Our target is a TetR family transcriptional regulator from Desulfatibacillum, or possibly one domain of it, with this sequence: MTEQTKENRILDAATLEIAENGYANATMARIAKRANVSSGLIYFYFPKGKLQVLLSITVRFWKILNDRLETQLESISDPVARITEVARLAEFMLVRDNNRLYLAKVLIEELPRMFMINDEELKDTRMEITIQNRKFIHTIDSIIKDGQDQGIFDRDLNPSAVRQVLYGAVEMLLYGLFIKASRNEDLGYGKDDVKYTLDMLIWKFLCKTP

We start from a minibinder of 71 residues: MFKILSKEEVDEILEKLKKYYEKGDIEKFVEWLKDKGISLREASFNVKFSGGDEDKAFALSIYIKKLAFLY

Here is the predicted structure of the unmutated complex.
């Protein structure tokens, strides 16, 4: 088992443990058991304990998102297609968690713990989250600006404001799916409706009207 | 239309969020907002655009908006 594979196994186990039992009830011992690793090994990878594990789940999520986006954008030059790939990151999250949205549950429910608790020993891990998030923002803003420079996107729109509209749309559609699924309620829309709705928002809102 | 809250009011919202989140008693945060006449969506909006650390503001606004779907 490679070192990266063991670390990923621990983070996968931690995601499930925290999603099922909550952060407060999760323990390093239960995570190690679920990952089929020793207590010594989990503390070798995460010597600062459960909060470090939680932050590392978040770092891995952003790194995977950014790496996927970079890979997919390598072969796409059209600004509409590029921003559409950004909008499709929601579908990526759903597929990765399969049937239960465990990762999304952990990331959303533990946001206050991630951002309101200062821990100097974990400052570097928190900085990595910030770095990855700002990389994502820069990618979006660059795509929008490039499309404006090419005359494809409306030049009167502010790229940061466009990003906020796209964030809001994706947030509301996915958040609805996550919360309503958690309550076993029918939303009246599914993943295909999310995809179509975001595509139409991009075409009707961002692109110049012929 | 959402009321635009002062910096002091947003800071108080964030302090109450931290307090009740750490205690595991988020329902009291929701009740406190209701008593203040501030909806969860209104609080989320004001936190998102509060002008501080953008990453923190964005993250906490998402969490507060989640509460709006639950309560």
């Amino acid at each position: 088992m490679t070192e990266q594979t063991k670390e990923n196994r621990i983070l996968d186990a931690a995601t499930l443990e925290i999603a099922e039992n909550g952060y407060a009830n999760a323990t390093m011992a239960r995570i190690a058991k679920r990952a089929n690793v020793s207590s010594g090994l989990i503390y070798f990878y995460f010597p600062k304990g459960k909060l470090q594990v939680l932050l590392s789940i978040t770092v891995r999520f952003w790194k995977i998102l950014n790496d996927r986006l970079e890979t997919q954008l390598e072969s796409i030059s059209d600004p509409v297609a590029r921003i559409t790939e950004v909008a499709r990151l929601a579908e990526f999250m759903l597929v990765r968690d399969n049937n239960r949205l465990y990762l999304a549950k952990v990331l959303i429910e533990e946001l206050p713990r991630m951002f309101m608790i200062n821990d100097e020993e974990l400052k570097d891990t928190r900085m990595e989250i910030t770095i990855q998030n700002r990389k994502f923002i820069h990618t979006i803003d660059s795509i929008i600006k490039d499309g404006q420079d090419q005359g494809i996107f409306d030049r009167d729109l502010n790229p940061s404001a466009v990003r906020q509209v796209l964030y809001g749309a994706v947030e509301m559609l996915l958040y609805g799916l996550f919360i309503k699924a958690s309550r076993n309620e029918d939303l009246g829309y599914g993943k295909d409706d999310v995809k179509y709705t975001l595509d139409m928002l991009i075409w009707k809102f961002l692109c110049k009207t012929p | 239309m959402f009321k635009i809250l002062s910096k002091e009011e947003v800071d108080e919202i964030l302090e109450k969020l931290k307090k009740y989140y750490e205690k595991g008693d988020i329902e009291k945060f929701v009740e406190w907002l209701k008593d203040k006449g501030i909806s969860l969506r209104e609080a989320s909006f004001n936190v998102k655009f509060s002008g501080g650390d953008e990453d923190k503001a964005f993250a906490l606004s998402i969490y507060i908006k989640k509460l709006a779907f639950l309560y």

The site is a mostly helical surface of the target. On one side, the target's Glu109, Glu110, Pro112, Arg113, Phe115 and Met116 meet the binder's first and fourth helices. That fourth helix also runs past the target's Ile108 and Leu111 and along a stretch that includes Tyr167, Glu171, Tyr175 and Ile179. Every structure and outcome here is a computed prediction, and none has been tested by experiment.

We begin with F58L, in the binder's fourth helix, where the original phenylalanine rests against the target's Tyr167. The F58L variant shows essentially unchanged predicted binding to the target. Leucine keeps the contact with Tyr167, and the binder's Phe49 now meets the target's Gln164. An aromatic ring seems to be optional here, but with nothing gained overall, we keep the starting design.

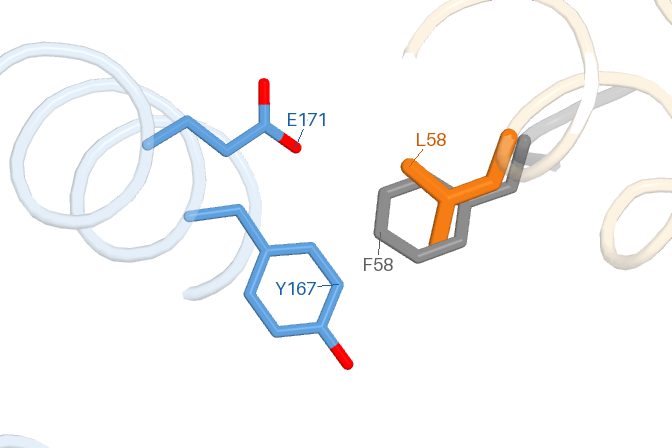
The F58L substitution beside the target's Tyr167 and Glu171, with the old side chain in gray, the new one in orange and target residues in blue. Only one of the repeated predictions is pictured each time, with dashes for its possible hydrogen bonds; the text counts only contacts that most of the models share.

The next candidate, F58N, replaces the same ring against Tyr167 with a small polar amide. This variant's predicted binding underperforms the starting design. The complex cannot be placed with confidence, so there are no new contacts to interpret. Asparagine is short and fits poorly into helices, and either property could be responsible. Phe58 stays.

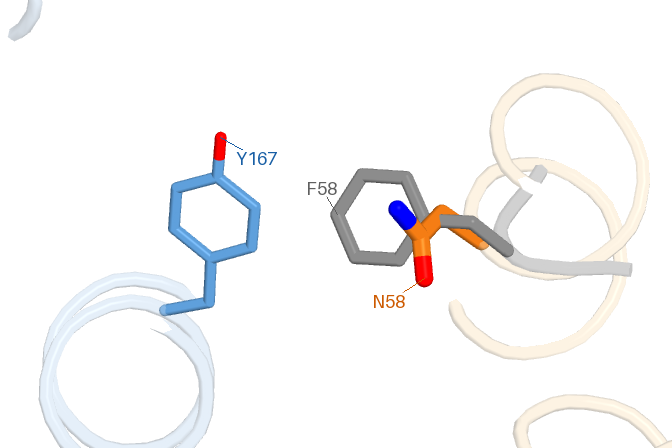
The F58N substitution and the target's Tyr167.

Further along the fourth helix, the binder's Tyr63 lies against the target's Glu109 and Pro112, and Y63F removes just its hydroxyl group. Under Y63F, the interface is predicted to become much weaker, and no reliable bound arrangement emerges. We might suspect that the hydroxyl suits the polar surroundings of Glu109. However, the starting model shows no hydrogen bond from it, so the contacts do not explain a loss this large. We retain the tyrosine.

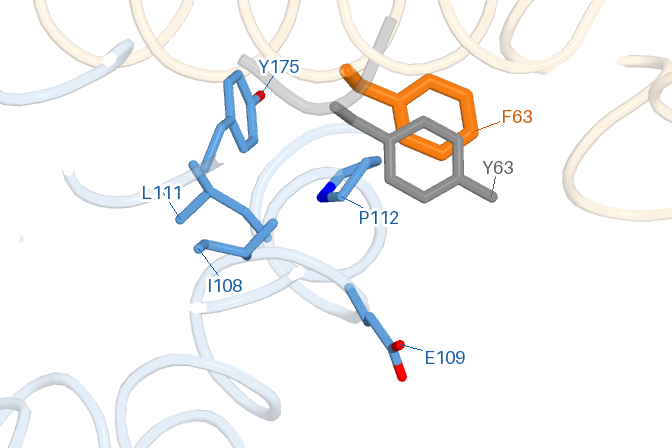
The Y63F substitution among the target's Ile108, Glu109, Leu111, Pro112 and Tyr175.

About one helical turn on comes K66Y. The binder's lysine here lies against the target's Ile108 and Tyr175, without forming a salt bridge. When we examine predicted binding for this variant, the result is a large gain over the starting design. The tyrosine packs against Ile108, Glu109 and Phe178 of the target and forms a hydrogen bond to Glu109, while the binder's Ala59 loses touch with the target's Leu111. Tyrosine probably suits this spot because it offers a broad ring to the nonpolar neighbors and a polar tip to the glutamate. This becomes the best design so far, and we carry Tyr66 forward.

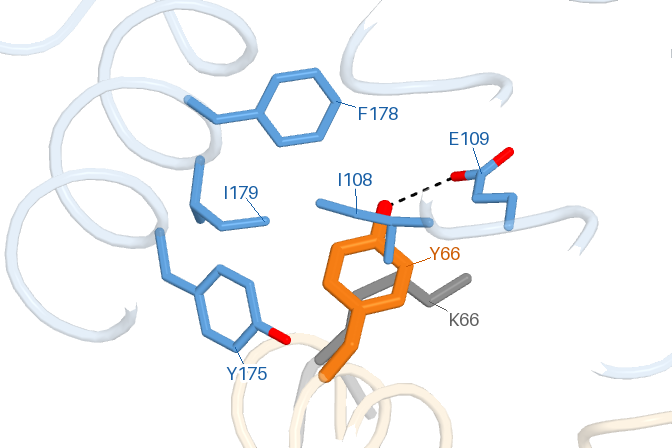
The K66Y substitution with the target's Ile108, Glu109, Tyr175, Phe178 and Ile179.

Now consider L60D, also in the fourth helix, where the binder's leucine sits against the target's Pro112 and Met116. The L60D variant shows sharply reduced predicted binding compared with the best design so far. Aspartate only grazes Pro112. Nearby contacts shuffle as well: the binder's Tyr21 reaches the target's Met116 while its Leu17 lets go, and its Ala59 regains the target's Leu111. The likely problem is a short, charged side chain on a nonpolar patch, where it gives up water and gets little in return. Leu60 remains.

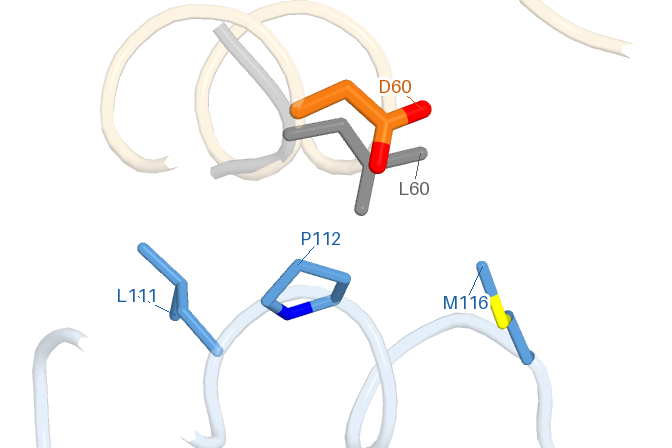
The L60D substitution near the target's Leu111, Pro112 and Met116.

With Y63K we return to the binder's Tyr63, which in the best design so far touches the target's Glu109, Leu111 and Pro112. The variant's computed binding falls far below that design, and its position on the target is uncertain. A lysine could in principle pair with Glu109, but a thin, flexible chain is probably a poor substitute for the shape of tyrosine. Since phenylalanine also fares badly, the ring cannot be the whole explanation. We leave Tyr63 alone.

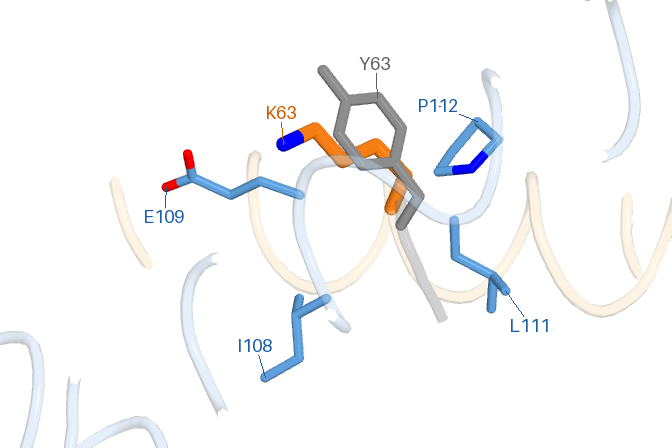
The Y63K substitution with the target's Ile108, Glu109, Leu111 and Pro112.

We move to the binder's first helix for L17Y, which changes a leucine in contact with the target's Met116. Under L17Y, the modelled interface becomes much weaker. There is no trustworthy picture of the complex, so the cause is open. The larger ring may crowd the interface, or it may disturb how the binder's own helices fit together. We keep Leu17.

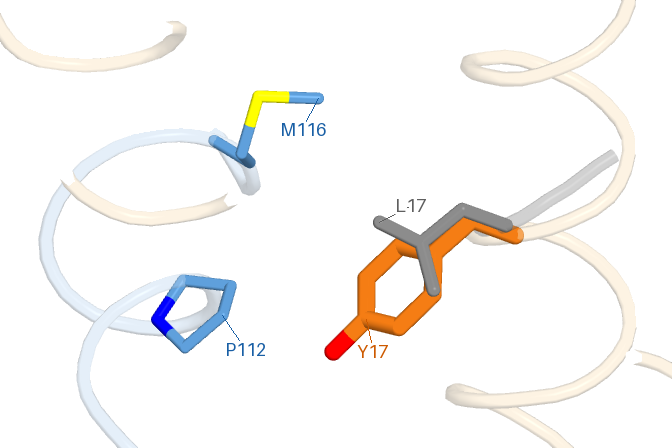
The L17Y substitution beside the target's Pro112 and Met116.

Back in the fourth helix, K56Y replaces a lysine that only brushes the target's Phe115 and Met116. For this candidate, the predicted result is a loss relative to the best design so far. Yet the tyrosine does settle against both Phe115 and Met116. The contacts do not account for the outcome, and they remind us that more packing at one position need not improve the whole complex. Lys56 stays.

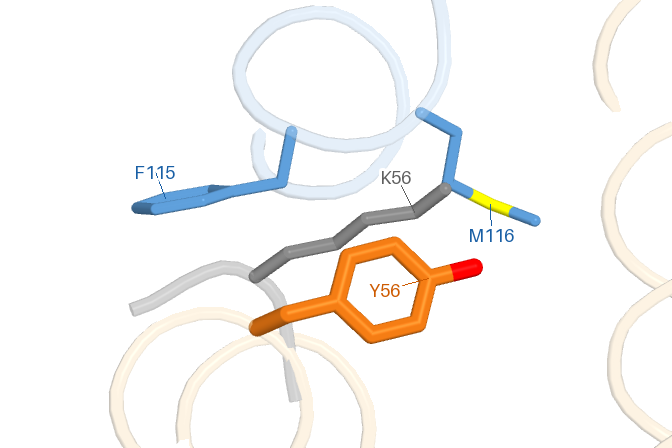
The K56Y substitution next to the target's Phe115 and Met116.

Next is Y66M. The binder's Tyr66 touches the target's Ile108, Glu109 and Phe178 and is hydrogen bonded to Glu109. The Y66M variant shows greatly reduced binding in the prediction. Methionine still reaches Ile108 and Glu109, but both the Phe178 contact and the hydrogen bond disappear. A flexible nonpolar chain apparently cannot do what tyrosine does here, although we cannot separate the value of the ring from that of the hydroxyl. We hold on to Tyr66.

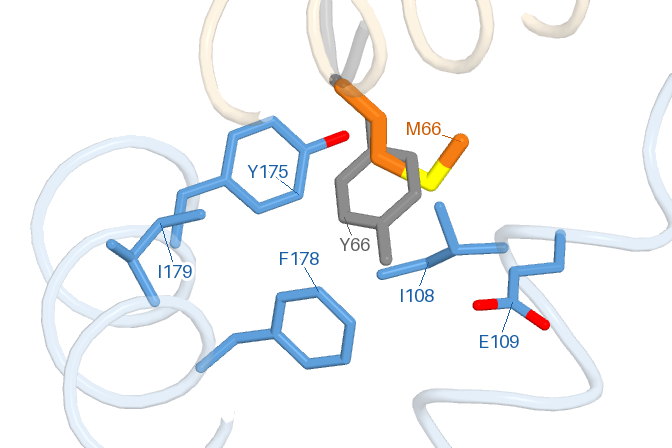
The Y66M substitution among the target's Ile108, Glu109, Tyr175, Phe178 and Ile179.

In the first helix, K18F changes a lysine whose contact is with the target's Met116. This variant's predicted binding outperforms the best design so far by a wide margin. The phenylalanine spreads across Pro112, Phe115 and Met116 of the target. Around it, the binder's Tyr21 and Glu22 now touch Met116, while its Leu17 and Leu60 no longer do. A plausible reading is that a large, flat ring covers this nonpolar patch much better than a slender chain with a charged end. The design carrying both Phe18 and Tyr66 is now the best design so far.

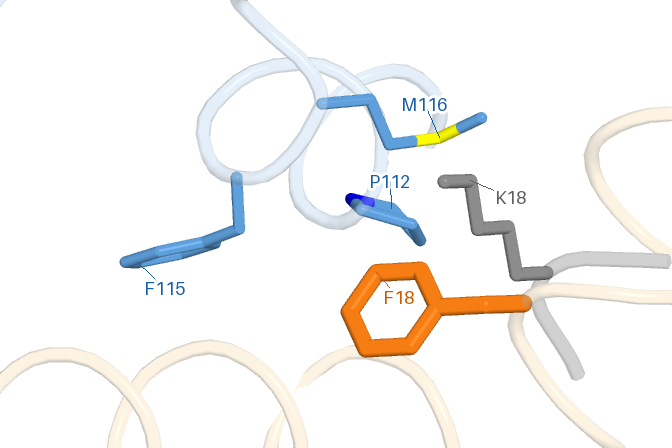
The K18F substitution with the target's Pro112, Phe115 and Met116.

One turn along that helix we have Y21L. The binder's Tyr21 forms hydrogen bonds to the target's Glu110 and to the backbone of Glu109, and it lies against Pro112, Arg113 and Met116. Under Y21L, we expect a much weaker interface. Leucine retains only the contact with Pro112, and the fourth helix trades some contacts for others. With less reach and no polar group, leucine cannot supply the hydrogen bonds or the broad packing, which probably explains the loss. Tyr21 is kept.

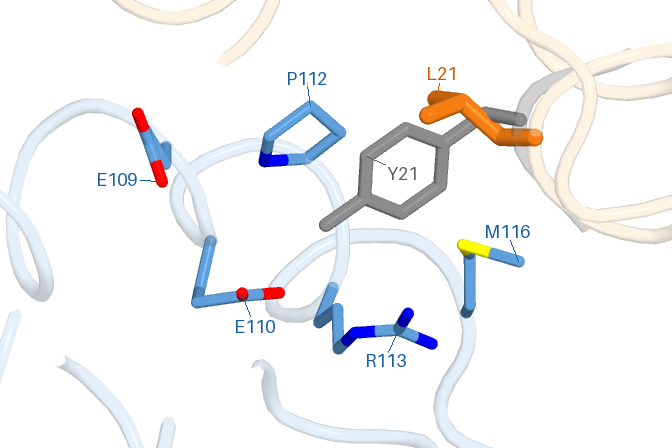
The Y21L substitution near the target's Glu109, Glu110, Pro112, Arg113 and Met116.

F58Q brings us back to the binder's phenylalanine against the target's Tyr167. Looking at computed binding, we find rough parity with the best design so far. Glutamine makes only glancing contact with the target's Gln164 and Tyr167, which suggests that close packing here contributes little. It also makes polarity an unlikely explanation for the earlier asparagine result. Glutamine and leucine both sit comfortably in helices, so helix preference may be the distinction. We continue with Phe58.

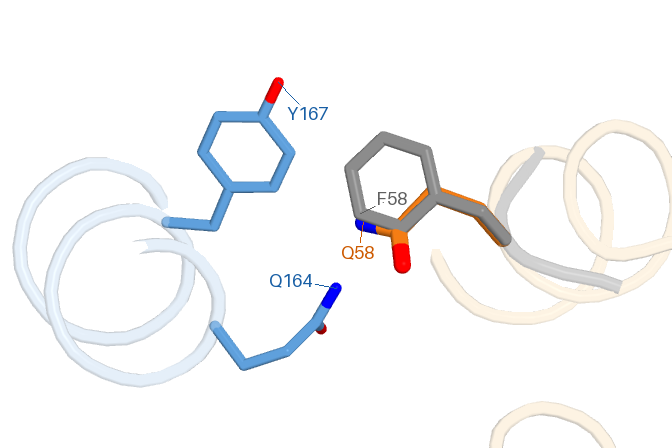
The F58Q substitution beside the target's Gln164 and Tyr167.

The candidate K65M alters a fourth-helix lysine that forms a salt bridge with the target's Glu171 and rests against Tyr175. The K65M variant shows about the same predicted binding as the best design so far. Methionine packs against both of those target residues, though it cannot form the salt bridge. Either the charge pair is worth little, as is common at protein surfaces, or the new packing makes up for it. We stay with Lys65.

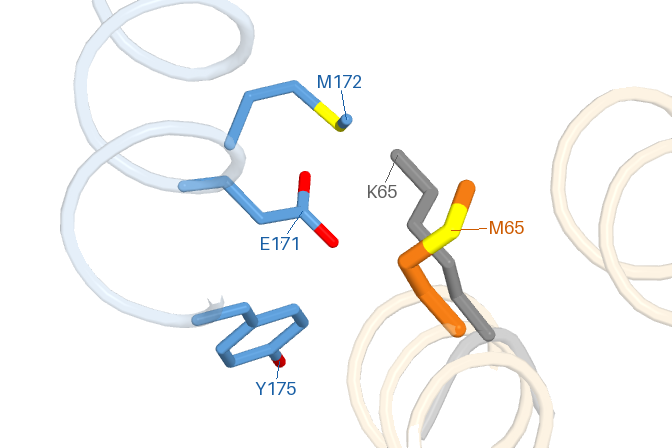
The K65M substitution with the target's Glu171, Met172 and Tyr175.

With F18I, we exchange the binder's ring over the target's Pro112, Phe115 and Met116 for a branched aliphatic side chain. This variant's modelled binding underperforms the best design so far. Isoleucine reaches only Pro112. The binder's Asp55 gains a hydrogen bond to the target's Thr130, and its Leu60 meets the target's Phe115, but these evidently do not compensate. Taken together with lysine, this suggests that position 18 needs breadth as well as nonpolar character. Phe18 remains.

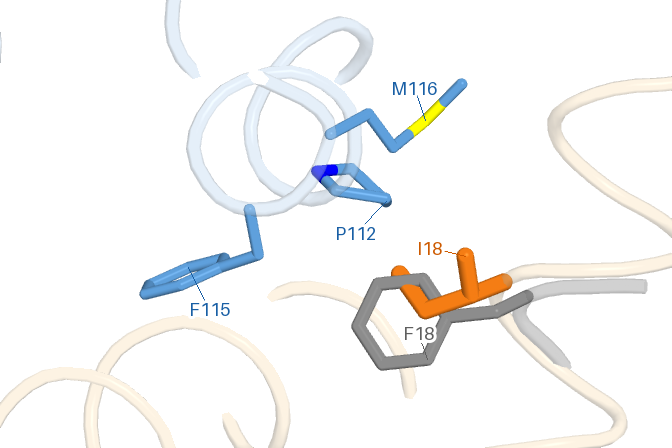
The F18I substitution against the target's Pro112, Phe115 and Met116.

Y66M now comes up in the design that carries Phe18. As before, the binder's tyrosine contacts the target's Ile108, Glu109 and Phe178, with a hydrogen bond to Glu109. Under Y66M, the interface is predicted to become weaker, though the drop is smaller than it was earlier. Methionine again misses Phe178 and the hydrogen bond, while the binder's Tyr21 picks up a hydrogen bond to the target's Arg113. A better anchored first helix may cushion the loss, but tyrosine is favored in both settings, and we keep it.

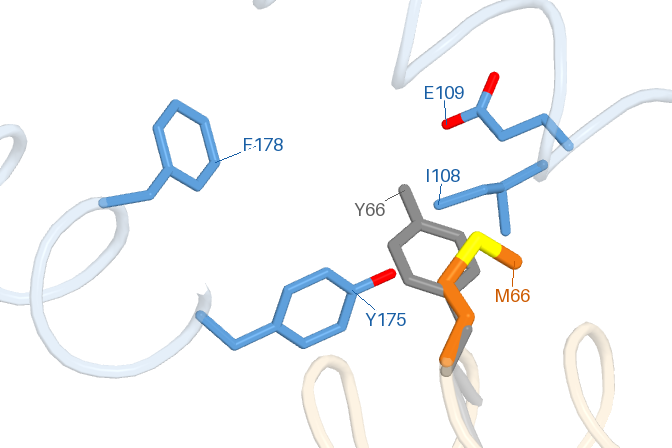
The Y66M substitution in the Phe18 design, with the target's Ile108, Glu109, Tyr175 and Phe178.

Y63R puts arginine in place of the binder's tyrosine against the target's Glu109, Leu111 and Pro112. Here the predicted result is a large loss relative to the best design so far, and the complex cannot be modelled with confidence. Arginine offers a flat, charged group that can donate hydrogen bonds, yet like lysine and phenylalanine it fails to stand in for tyrosine. The position may need the ring and hydroxyl together, though we have no dependable structure of these variants to confirm that. Tyr63 stays.

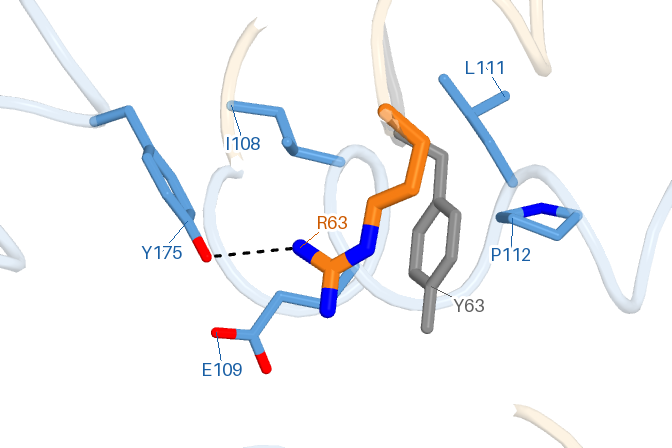
The Y63R substitution among the target's Ile108, Glu109, Leu111, Pro112 and Tyr175.

The best design overall combines K66Y and K18F. Its interface is modelled with confidence, and its predicted binding is far better than that of the starting design. Its sequence is: MFKILSKEEVDEILEKLFKYYEKGDIEKFVEWLKDKGISLREASFNVKFSGGDEDKAFALSIYIKYLAFLY

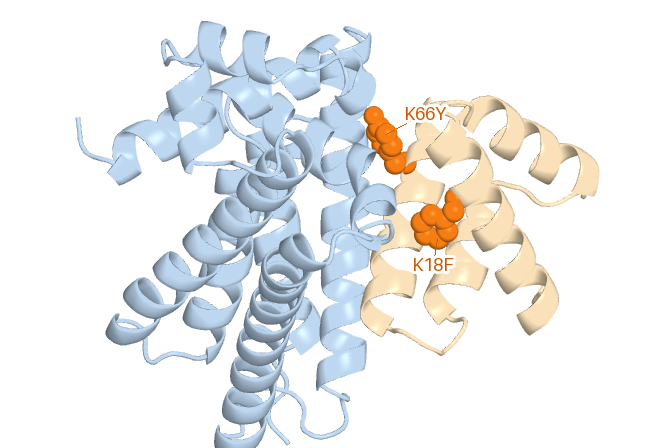
The whole final complex, with the target in pale blue, the binder in pale orange and the side chains that differ from the start as orange spheres.

So what does this target want from a binder? The predictions favor aromatic side chains gathered around the target's stretch from Ile108 to Met116. From the binder's first helix, that means phenylalanine at 18 to cover Pro112, Phe115 and Met116, and tyrosine at 21 to hydrogen bond with Glu110 and the backbone of Glu109. From the fourth helix, it means tyrosine at 63 against Glu109, Leu111 and Pro112, and tyrosine at 66 to reach Ile108 and Phe178 while hydrogen bonding to Glu109. The binder's Phe69 also lies on the target's Met172, Tyr175 and Ile179, but its importance is untested.

The predictions leave more freedom at binder position 58, which accepts leucine or glutamine, and at 65, which accepts methionine. They argue against asparagine at 58, aspartate in place of Leu60, and aliphatic replacements for the rings at 18, 21 and 66. They also disfavor a positive charge at 63, or even the loss of its hydroxyl. Nor is a ring welcome everywhere, since tyrosine at 17 or 56 lowers predicted binding.